Scientist: The target is ribosomal RNA large subunit methyltransferase H: MLIKLVLVGRLKDRAMQARCDEFAKWLSPYAKLEVVELPDSTVAKEGLAILKSLGRERNAAVVVLSEEGREFTSVQFAEKLGSYDRKIVFVIGGPYGLAPEVKQRADLLWSLSKLTFTHELARLLLFEQLFRATNILHGGSYHNP

The starting design is a 63-residue minibinder: GGYYNPGVPDDAEIRVDVVAYSDEEPEYNRATAYVLHGDINDYLDEYENDPDFDEVEVRWYLR

Structure prediction before any mutation:
Amino acid sequence: MLIKLVLVGRLKDRAMQARCDEFAKWLSPYAKLEVVELPDSTVAKEGLAILKSLGRERNAAVVVLSEEGREFTSVQFAEKLGSYDRKIVFVIGGPYGLAPEVKQRADLLWSLSKLTFTHELARLLLFEQLFRATNILHGGSYHNP
Amino acid sequence: GGYYNPGVPDDAEIRVDVVAYSDEEPEYNRATAYVLHGDINDYLDEYENDPDFDEVEVRWYLR
């Protein structure tokens, strides 16, 4: 499974960054992962940079994290992730949101929750949910209620 | 290029850190990839052969 993350800004919280790195390590048996961090800027410039990074992908499924997106259970998300037969690119915008053109490019708008999260916390949750979903797909016990 | 190390197993898990620069915009991209050592040059070809980047800095290490 090929996964690319396109993330605006850098994590400033070192404990959150260390936890993201740990989930990335746990993902490595299941997926080849690339994490691209784009600089903070205006929403318009961030949108152009995101679209440029997406344009490097010839045939990828684009999943944009947005509060207005569709929600899934953990099992439903694992099934959705496993349904893709191509590279998957996840996008998280900066603290001021996403340009409309980025949302229009999405093959899927995905909402982590009806609750609002900071973009830094959304990033950490994305790493955990990717590990949880790939662990489910490969018969692991991380998602054991 | 020259990032492959024959003293490291092909199936060793590595982290590759890339910083790519462009003269047209003084902004740069940071990328981190978690790949097998045997794939390191194939991964880096995307950055080194990209006409949008004038300079690429690479560091990698075992995990």

Where do they meet?

Colleague: The binder's second strand pairs with a target strand, with backbone hydrogen bonds from binder R30, T32 and Y34 to target E37, V35 and L33. The binder's first strand meets a target helix at D21 and S28, while its helix and the following loop reach target K32, E34, K52 and R56. All structures and effects on binding here are computed predictions, not measurements. Each mutant is built on and compared with the best design so far, the template.

Scientist: Binder R30 lies against target R10, positive beside positive. What does R30W do?

Colleague: Predicted affinity is about the same, so the template stays. Tryptophan keeps the contact with target R10 and the backbone bond to E37. Removing the like charge apparently offers little by itself.

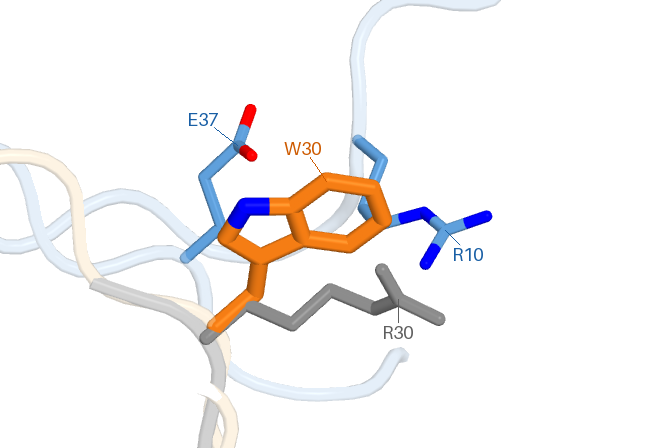
R30W beside target R10 and E37, with the old side chain gray, the new one orange and target residues blue. Dashes in these pictures mark polar contacts in a single prediction; a bond that most other predictions lack is treated as absent in the text.

Scientist: What about T32N, Y34W, Y43R and D52Y? T32 and Y34 pair with the target strand, and Y34 also rests on target A24 and L33. Helix residue Y43 hydrogen-bonds to target E34, and loop residue D52 forms a salt bridge with target K52.

Colleague: The mutant is predicted to destabilize the complex. It has no reliable placement on the target, so contacts cannot explain the loss.

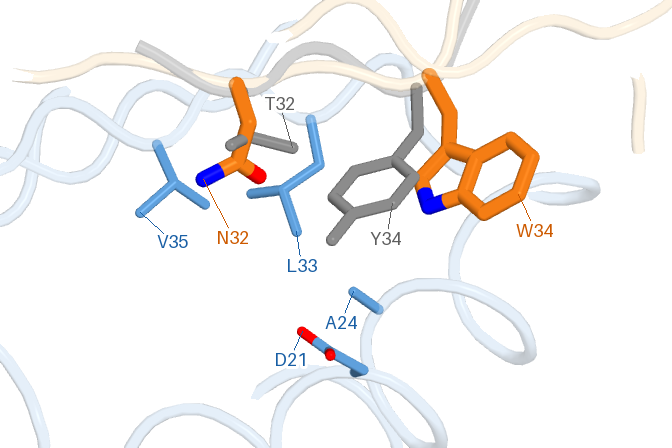
Y34W and T32N with target D21, A24, L33 and V35.

Scientist: And Y28I, R30D and Y34R? Loop residue Y28 grazes target P39, while R30 and Y34 lie along the paired strand.

Colleague: Predicted affinity decreases, and the binding arrangement is uncertain. Altering two pairing residues may unsettle the strand, but neither change is isolated.

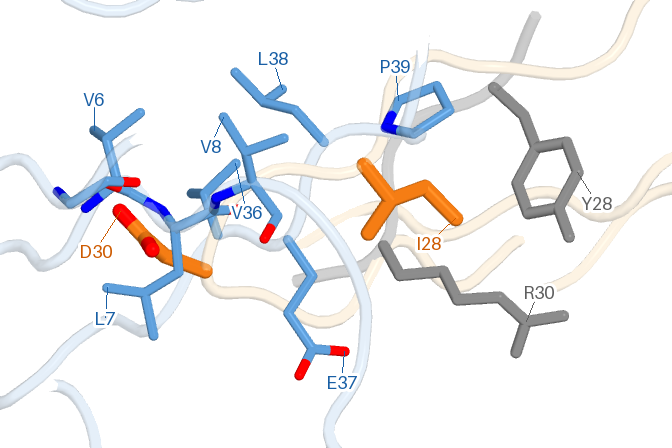
R30D and Y28I laid onto the template's pose, near target V36, E37, L38 and P39.

Scientist: Take D17Y, Y47W and R63Q. D17, on the first strand, has no lasting target contact. Y47, on the helix, hydrogen-bonds to target E34, and terminal R63 leans on target K25.

Colleague: Predicted affinity holds roughly level, and the starting design remains the template. Y17 still lacks a steady partner, W47 only brushes target E34, and Q63 stays against target K25. The hydrogen bond from Y47 seems dispensable in this combination.

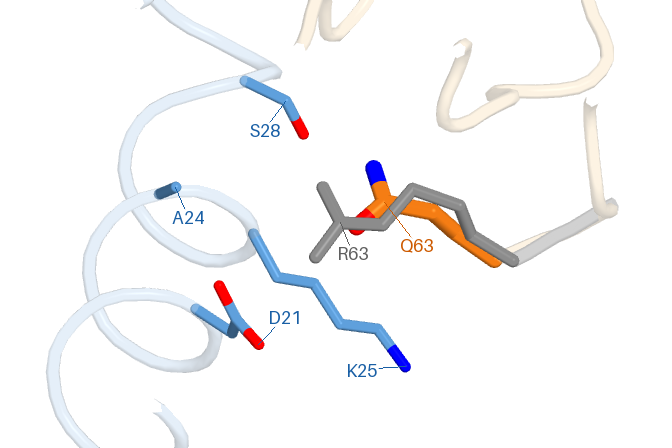
R63Q with target D21, A24, K25 and S28.

Scientist: Suppose R63Q comes with E13R, Y28P and N29V. E13, on the first strand, hydrogen-bonds to target S28. Y28 skims target P39, and N29, on the second strand, lightly touches target E37, L38 and P39.

Colleague: Predicted affinity increases greatly, and this becomes the template. R13 bonds to the backbone of target S28 and rests on P29, V29 packs against target L38, and Y34 gains contact with target S28. P28 and Q63 touch what their predecessors did. Valine suits both a strand and a nonpolar neighbor, and proline may stiffen the loop, but the credit belongs to the set.

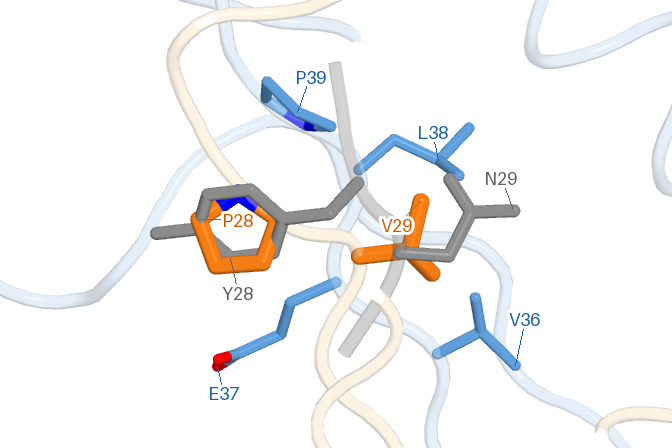
N29V and Y28P with target V36, E37, L38 and P39.

Scientist: A31, on the paired strand, sits against target V36. How does A31W fare?

Colleague: It is predicted to destabilize the complex severely. Tryptophan touches target E34 as well as V36, but binder Y34 loses target S28. The rigid, bulky ring probably shifts the binder.

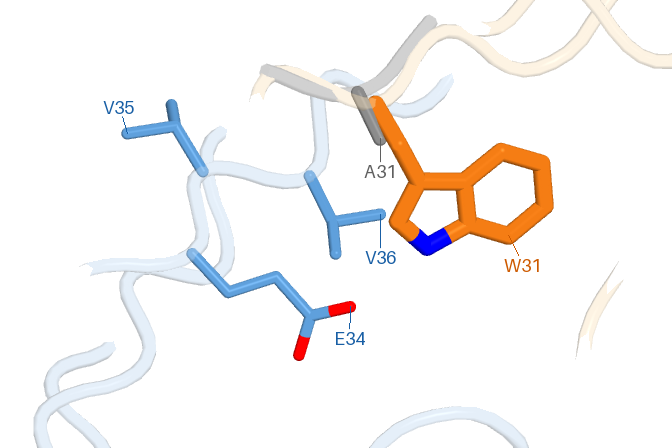
A31W with target E34, V35 and V36.

Scientist: And A31M, at that same contact with target V36?

Colleague: Predicted affinity scarcely moves, and alanine stays. Methionine also rests on target V36, suggesting that a flexible chain can fit here without adding much.

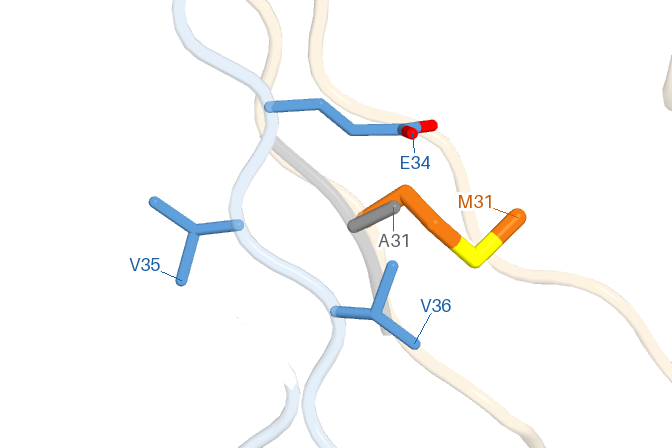
A31M with target E34, V35 and V36.

Scientist: Further along that strand, binder V35 has no consistent target contact. What happens with V35Y?

Colleague: This change is predicted to stabilize the complex and joins the template. Tyrosine reaches target K32 and L33, although binder Y34 loses target S28. The ring likely covers nonpolar surface, including the lysine's hydrocarbon stem, that valine is too short to reach.

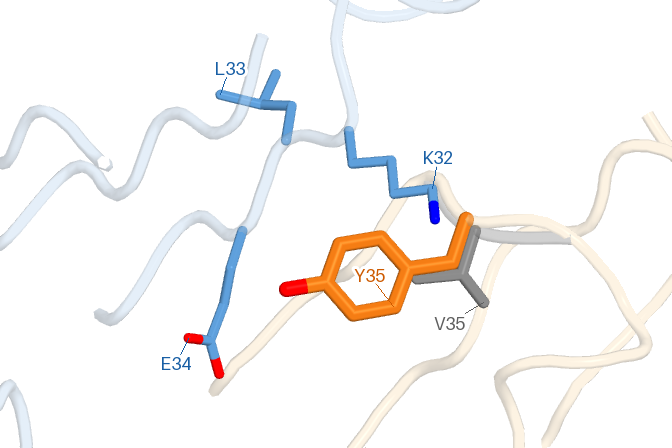
V35Y with target K32, L33 and E34.

Scientist: What of R13N, R30A and F53Q? R13 touches target P29, R30 meets target R10 and E37, and loop residue F53 lies against target R56.

Colleague: Predicted affinity decreases sharply, with no dependable bound structure. All three side chains shrink, so lost packing is plausible, though unconfirmed.

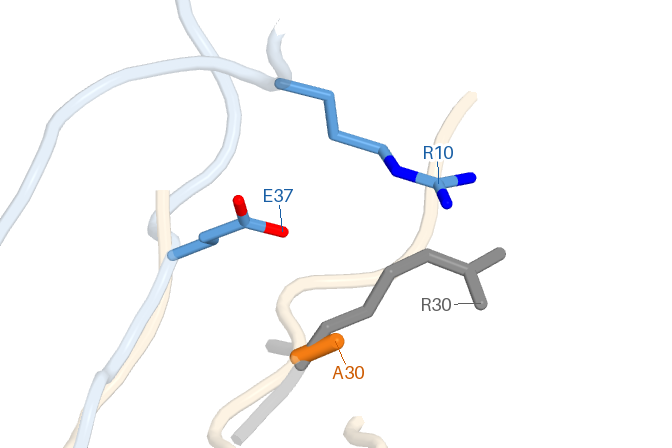
R30A overlaid on the template's pose, with target R10 and E37.

Scientist: Consider R15K, V29I, R30M and Y34S. R15, on the first strand, forms a salt bridge with target D21. V29 contacts target L38, R30 target R10, and Y34 target A24 and L33.

Colleague: Together they are predicted to destabilize the complex greatly, and the binder's position is unresolved. The first two changes are conservative, which casts suspicion on losing the Y34 ring without proving it responsible.

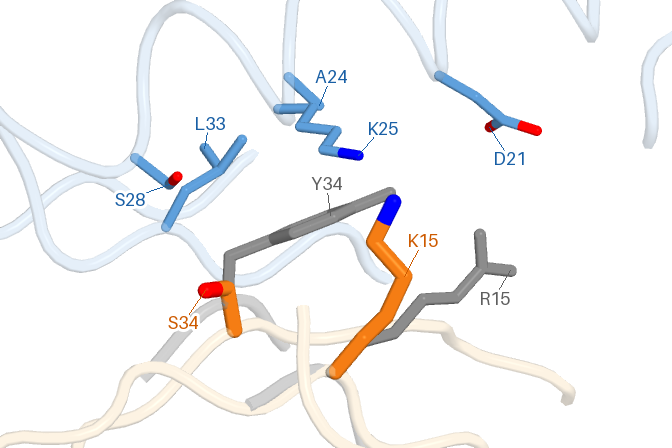
Y34S and R15K placed on the template's pose, with target D21, A24, K25, S28 and L33.

Scientist: How about E27D, R30E and D52I? Loop residue E27 rests on target P39, R30 neighbors target R10, and D52 pairs with the charge of target K52.

Colleague: Predicted affinity decreases. D27 keeps its contact, and E30 gains a salt bridge to target R10 but also sits near negative target E37. I52 touches target K52 without a salt bridge. Reversing the charge at position 30 may simply trade one repulsion for another while a useful pair is lost elsewhere.

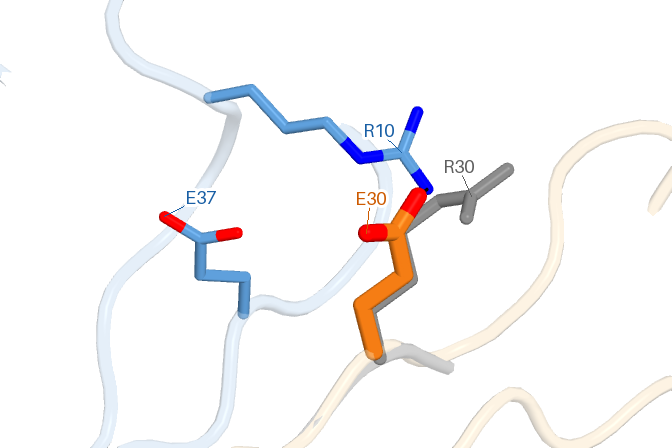
R30E with target R10 and E37.

Scientist: And E27K alone, where the glutamate touches target P39?

Colleague: Predicted affinity is essentially unchanged, so E27 stays. Lysine keeps that contact and adds a salt bridge to target D40, perhaps too exposed to water to matter much.

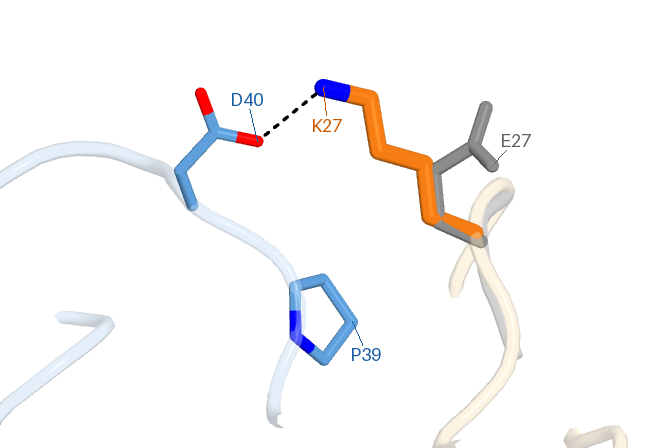
E27K with target P39 and D40.

Scientist: What do V19I, L44A and Y47W do? Neither V19, on the first strand, nor L44, on the helix, steadily touches the target. Y47 hydrogen-bonds to target E34.

Colleague: They are predicted to stabilize the complex, and all three enter the template. W47 now lies on target V36, while I19 and A44 still lack steady target contacts. Y47W also appears in an earlier neutral mutant, so the surrounding changes may help its ring reach this nonpolar spot.

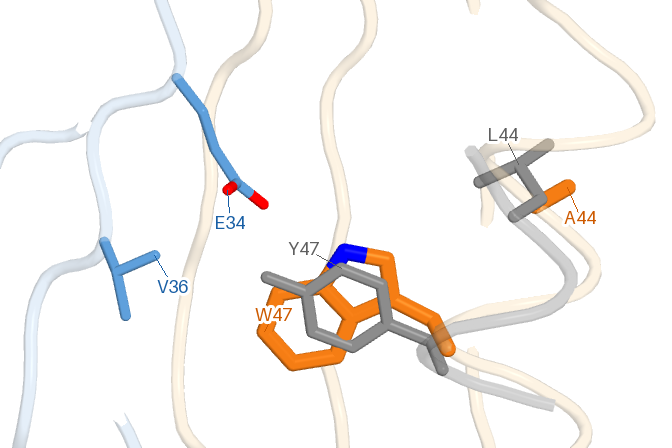
Y47W and L44A with target E34 and V36.

Scientist: Take Y34I, Y35R, D50T and D52A. The tyrosines cover target A24, K32 and L33. In the loop, D50 forms a salt bridge with target R56, and D52 now does so with both target K52 and R56.

Colleague: There is a large decrease in predicted affinity, and no trustworthy docking emerges. Removing two rings and two acids probably weakens separate parts of the interface at once.

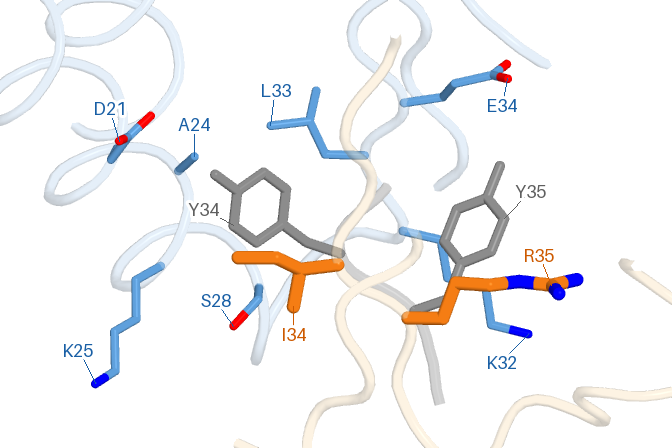
Y34I and Y35R superimposed on the template's pose, near target A24, K32, L33 and E34.

Scientist: What about R15Y, L36R, D39A and D52E? R15 pairs with target D21, and D52 with target K52 and R56. Strand residue L36 touches target K32, which forms a salt bridge with D39 on the binder's helix.

Colleague: This mutant is predicted to destabilize the complex. Y15 and A39 have no steady partners, R36 only grazes target P29, and E52 keeps just the bridge to target R56. Binder Y35 also loses target L33. The missing charge pairs likely contribute.

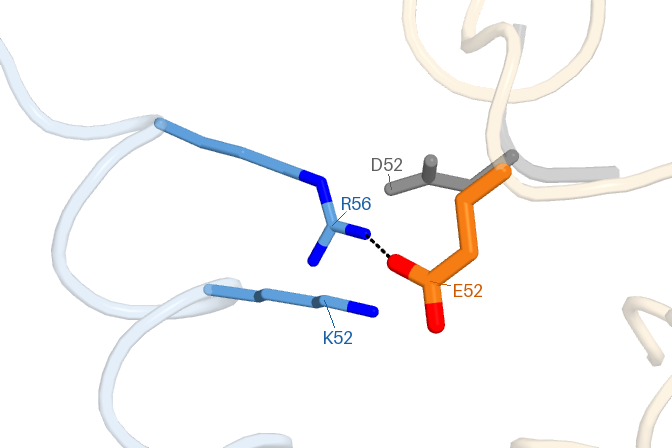
D52E with target K52 and R56.

Scientist: And Y34V, Y35W and Y43H? Y34 rests on target A24 and L33, Y35 on target K32 and L33, and Y43 bonds to target E34.

Colleague: Predicted affinity decreases steeply. V34 retains only its backbone bond, and W35 and H43 make no lasting contact. Binder A33 picks up target E34, but binder R13, R15 and L36 lose target P29, D21 and K32, respectively. Such widespread losses suggest that the tyrosines together help seat the binder.

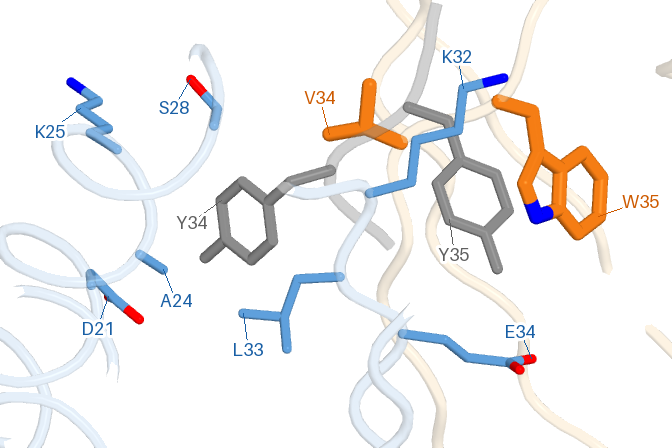
Y34V and Y35W near target D21, A24, K32, L33 and E34.

Scientist: Suppose the changes are P28V, R30S, A31L and Y34R. P28 brushes target P39, while the strand residues meet target R10, V36, A24 and L33.

Colleague: They are predicted to destabilize the complex strongly. The bound geometry is too uncertain to read, though a charged residue at position 34 would plausibly suit target A24 and L33 poorly.

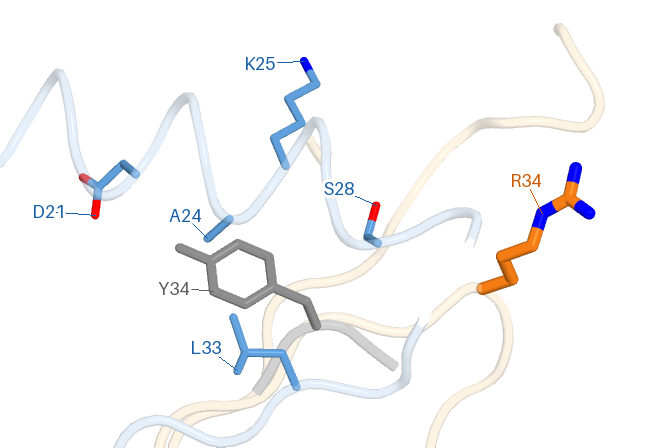
Y34R laid onto the template's pose, with target D21, A24, K25, S28 and L33.

Scientist: How do V29W, D52E and Q63Y compare? V29 touches target L38, D52 bridges target K52 and R56, and Q63 now hydrogen-bonds to target S28.

Colleague: Predicted affinity stays about level, and the template stands. W29 spreads over target L38, P39, A49, K52 and S53. Y63 keeps the hydrogen bond and adds target K25, and W47 gains target R56, but E52 bridges only to target K52. The extra packing may merely offset what the aspartate provides.

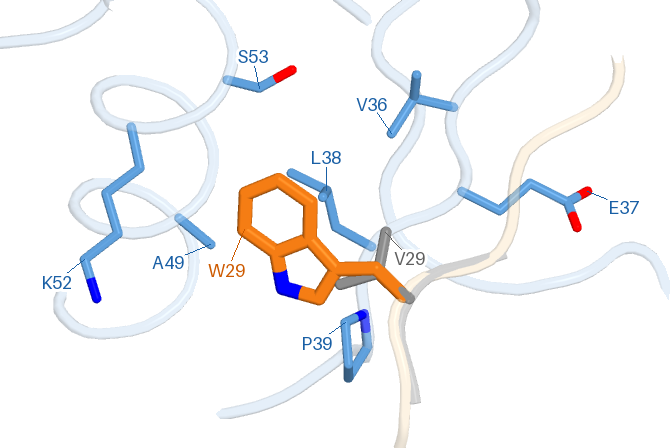
V29W near target L38, P39, A49, K52 and S53.

Scientist: What about V29H, Y34D, D39E and W47H? V29, Y34 and W47 cover target L38, A24, L33 and V36, while D39 pairs with target K32.

Colleague: Predicted affinity decreases greatly, and the binder has no well-defined placement. Putting polar groups against several nonpolar patches is a likely cause.

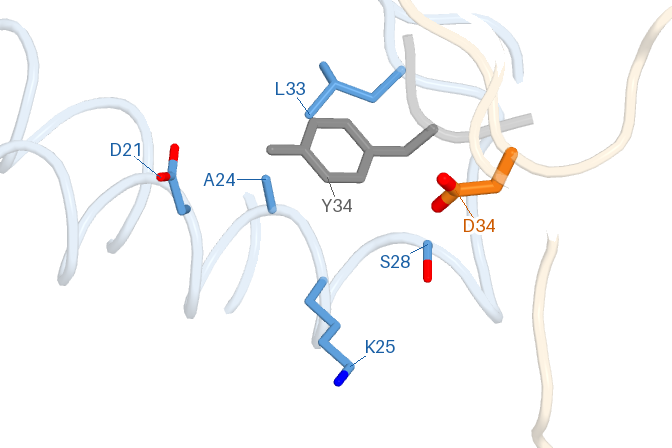
Y34D overlaid on the template's pose, with target D21, A24, K25, S28 and L33.

Scientist: Which design ranks highest overall?

Colleague: The template carrying E13R, V19I, Y28P, N29V, V35Y, L44A, Y47W and R63Q. Its interface is confidently modelled, and its predicted affinity is far above the starting design's.

Its sequence is: GGYYNPGVPDDARIRVDVIAYSDEEPEPVRATAYYLHGDINDYADEWENDPDFDEVEVRWYLQ

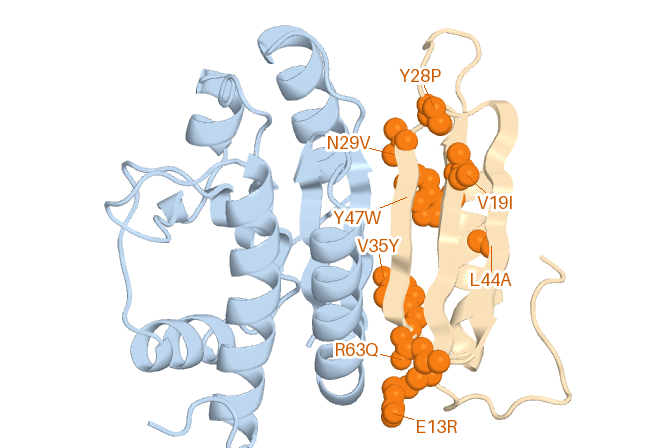
The whole final complex, with the target pale blue, the binder pale orange and side chains that differ from the start as orange spheres.

Scientist: So what does this target want from a binder?

Colleague: The predictions favor a strand whose positions 30, 32 and 34 pair with the backbone of target E37, V35 and L33, surrounded by nonpolar packing. Tyrosine at binder position 35, against target K32 and L33, is the only gain traced to a single change. Binder Y34 covers target A24 and L33, and every mutant replacing it ranks lower, though always with other changes present. Binder V29 on target L38, W47 on target V36 and R13 on target P29 are favored as parts of combinations.

Around that core, the predictions favor keeping the polar partners: binder R15 for target D21, D39 for target K32, Y43 for target E34, and D50 and D52 for the basic patch at target K52 and R56. Binder position 31 accepts alanine or methionine, but tryptophan there is best avoided, as is removing several rings or salt bridges together. An added salt bridge or a broader contact does not necessarily increase predicted affinity.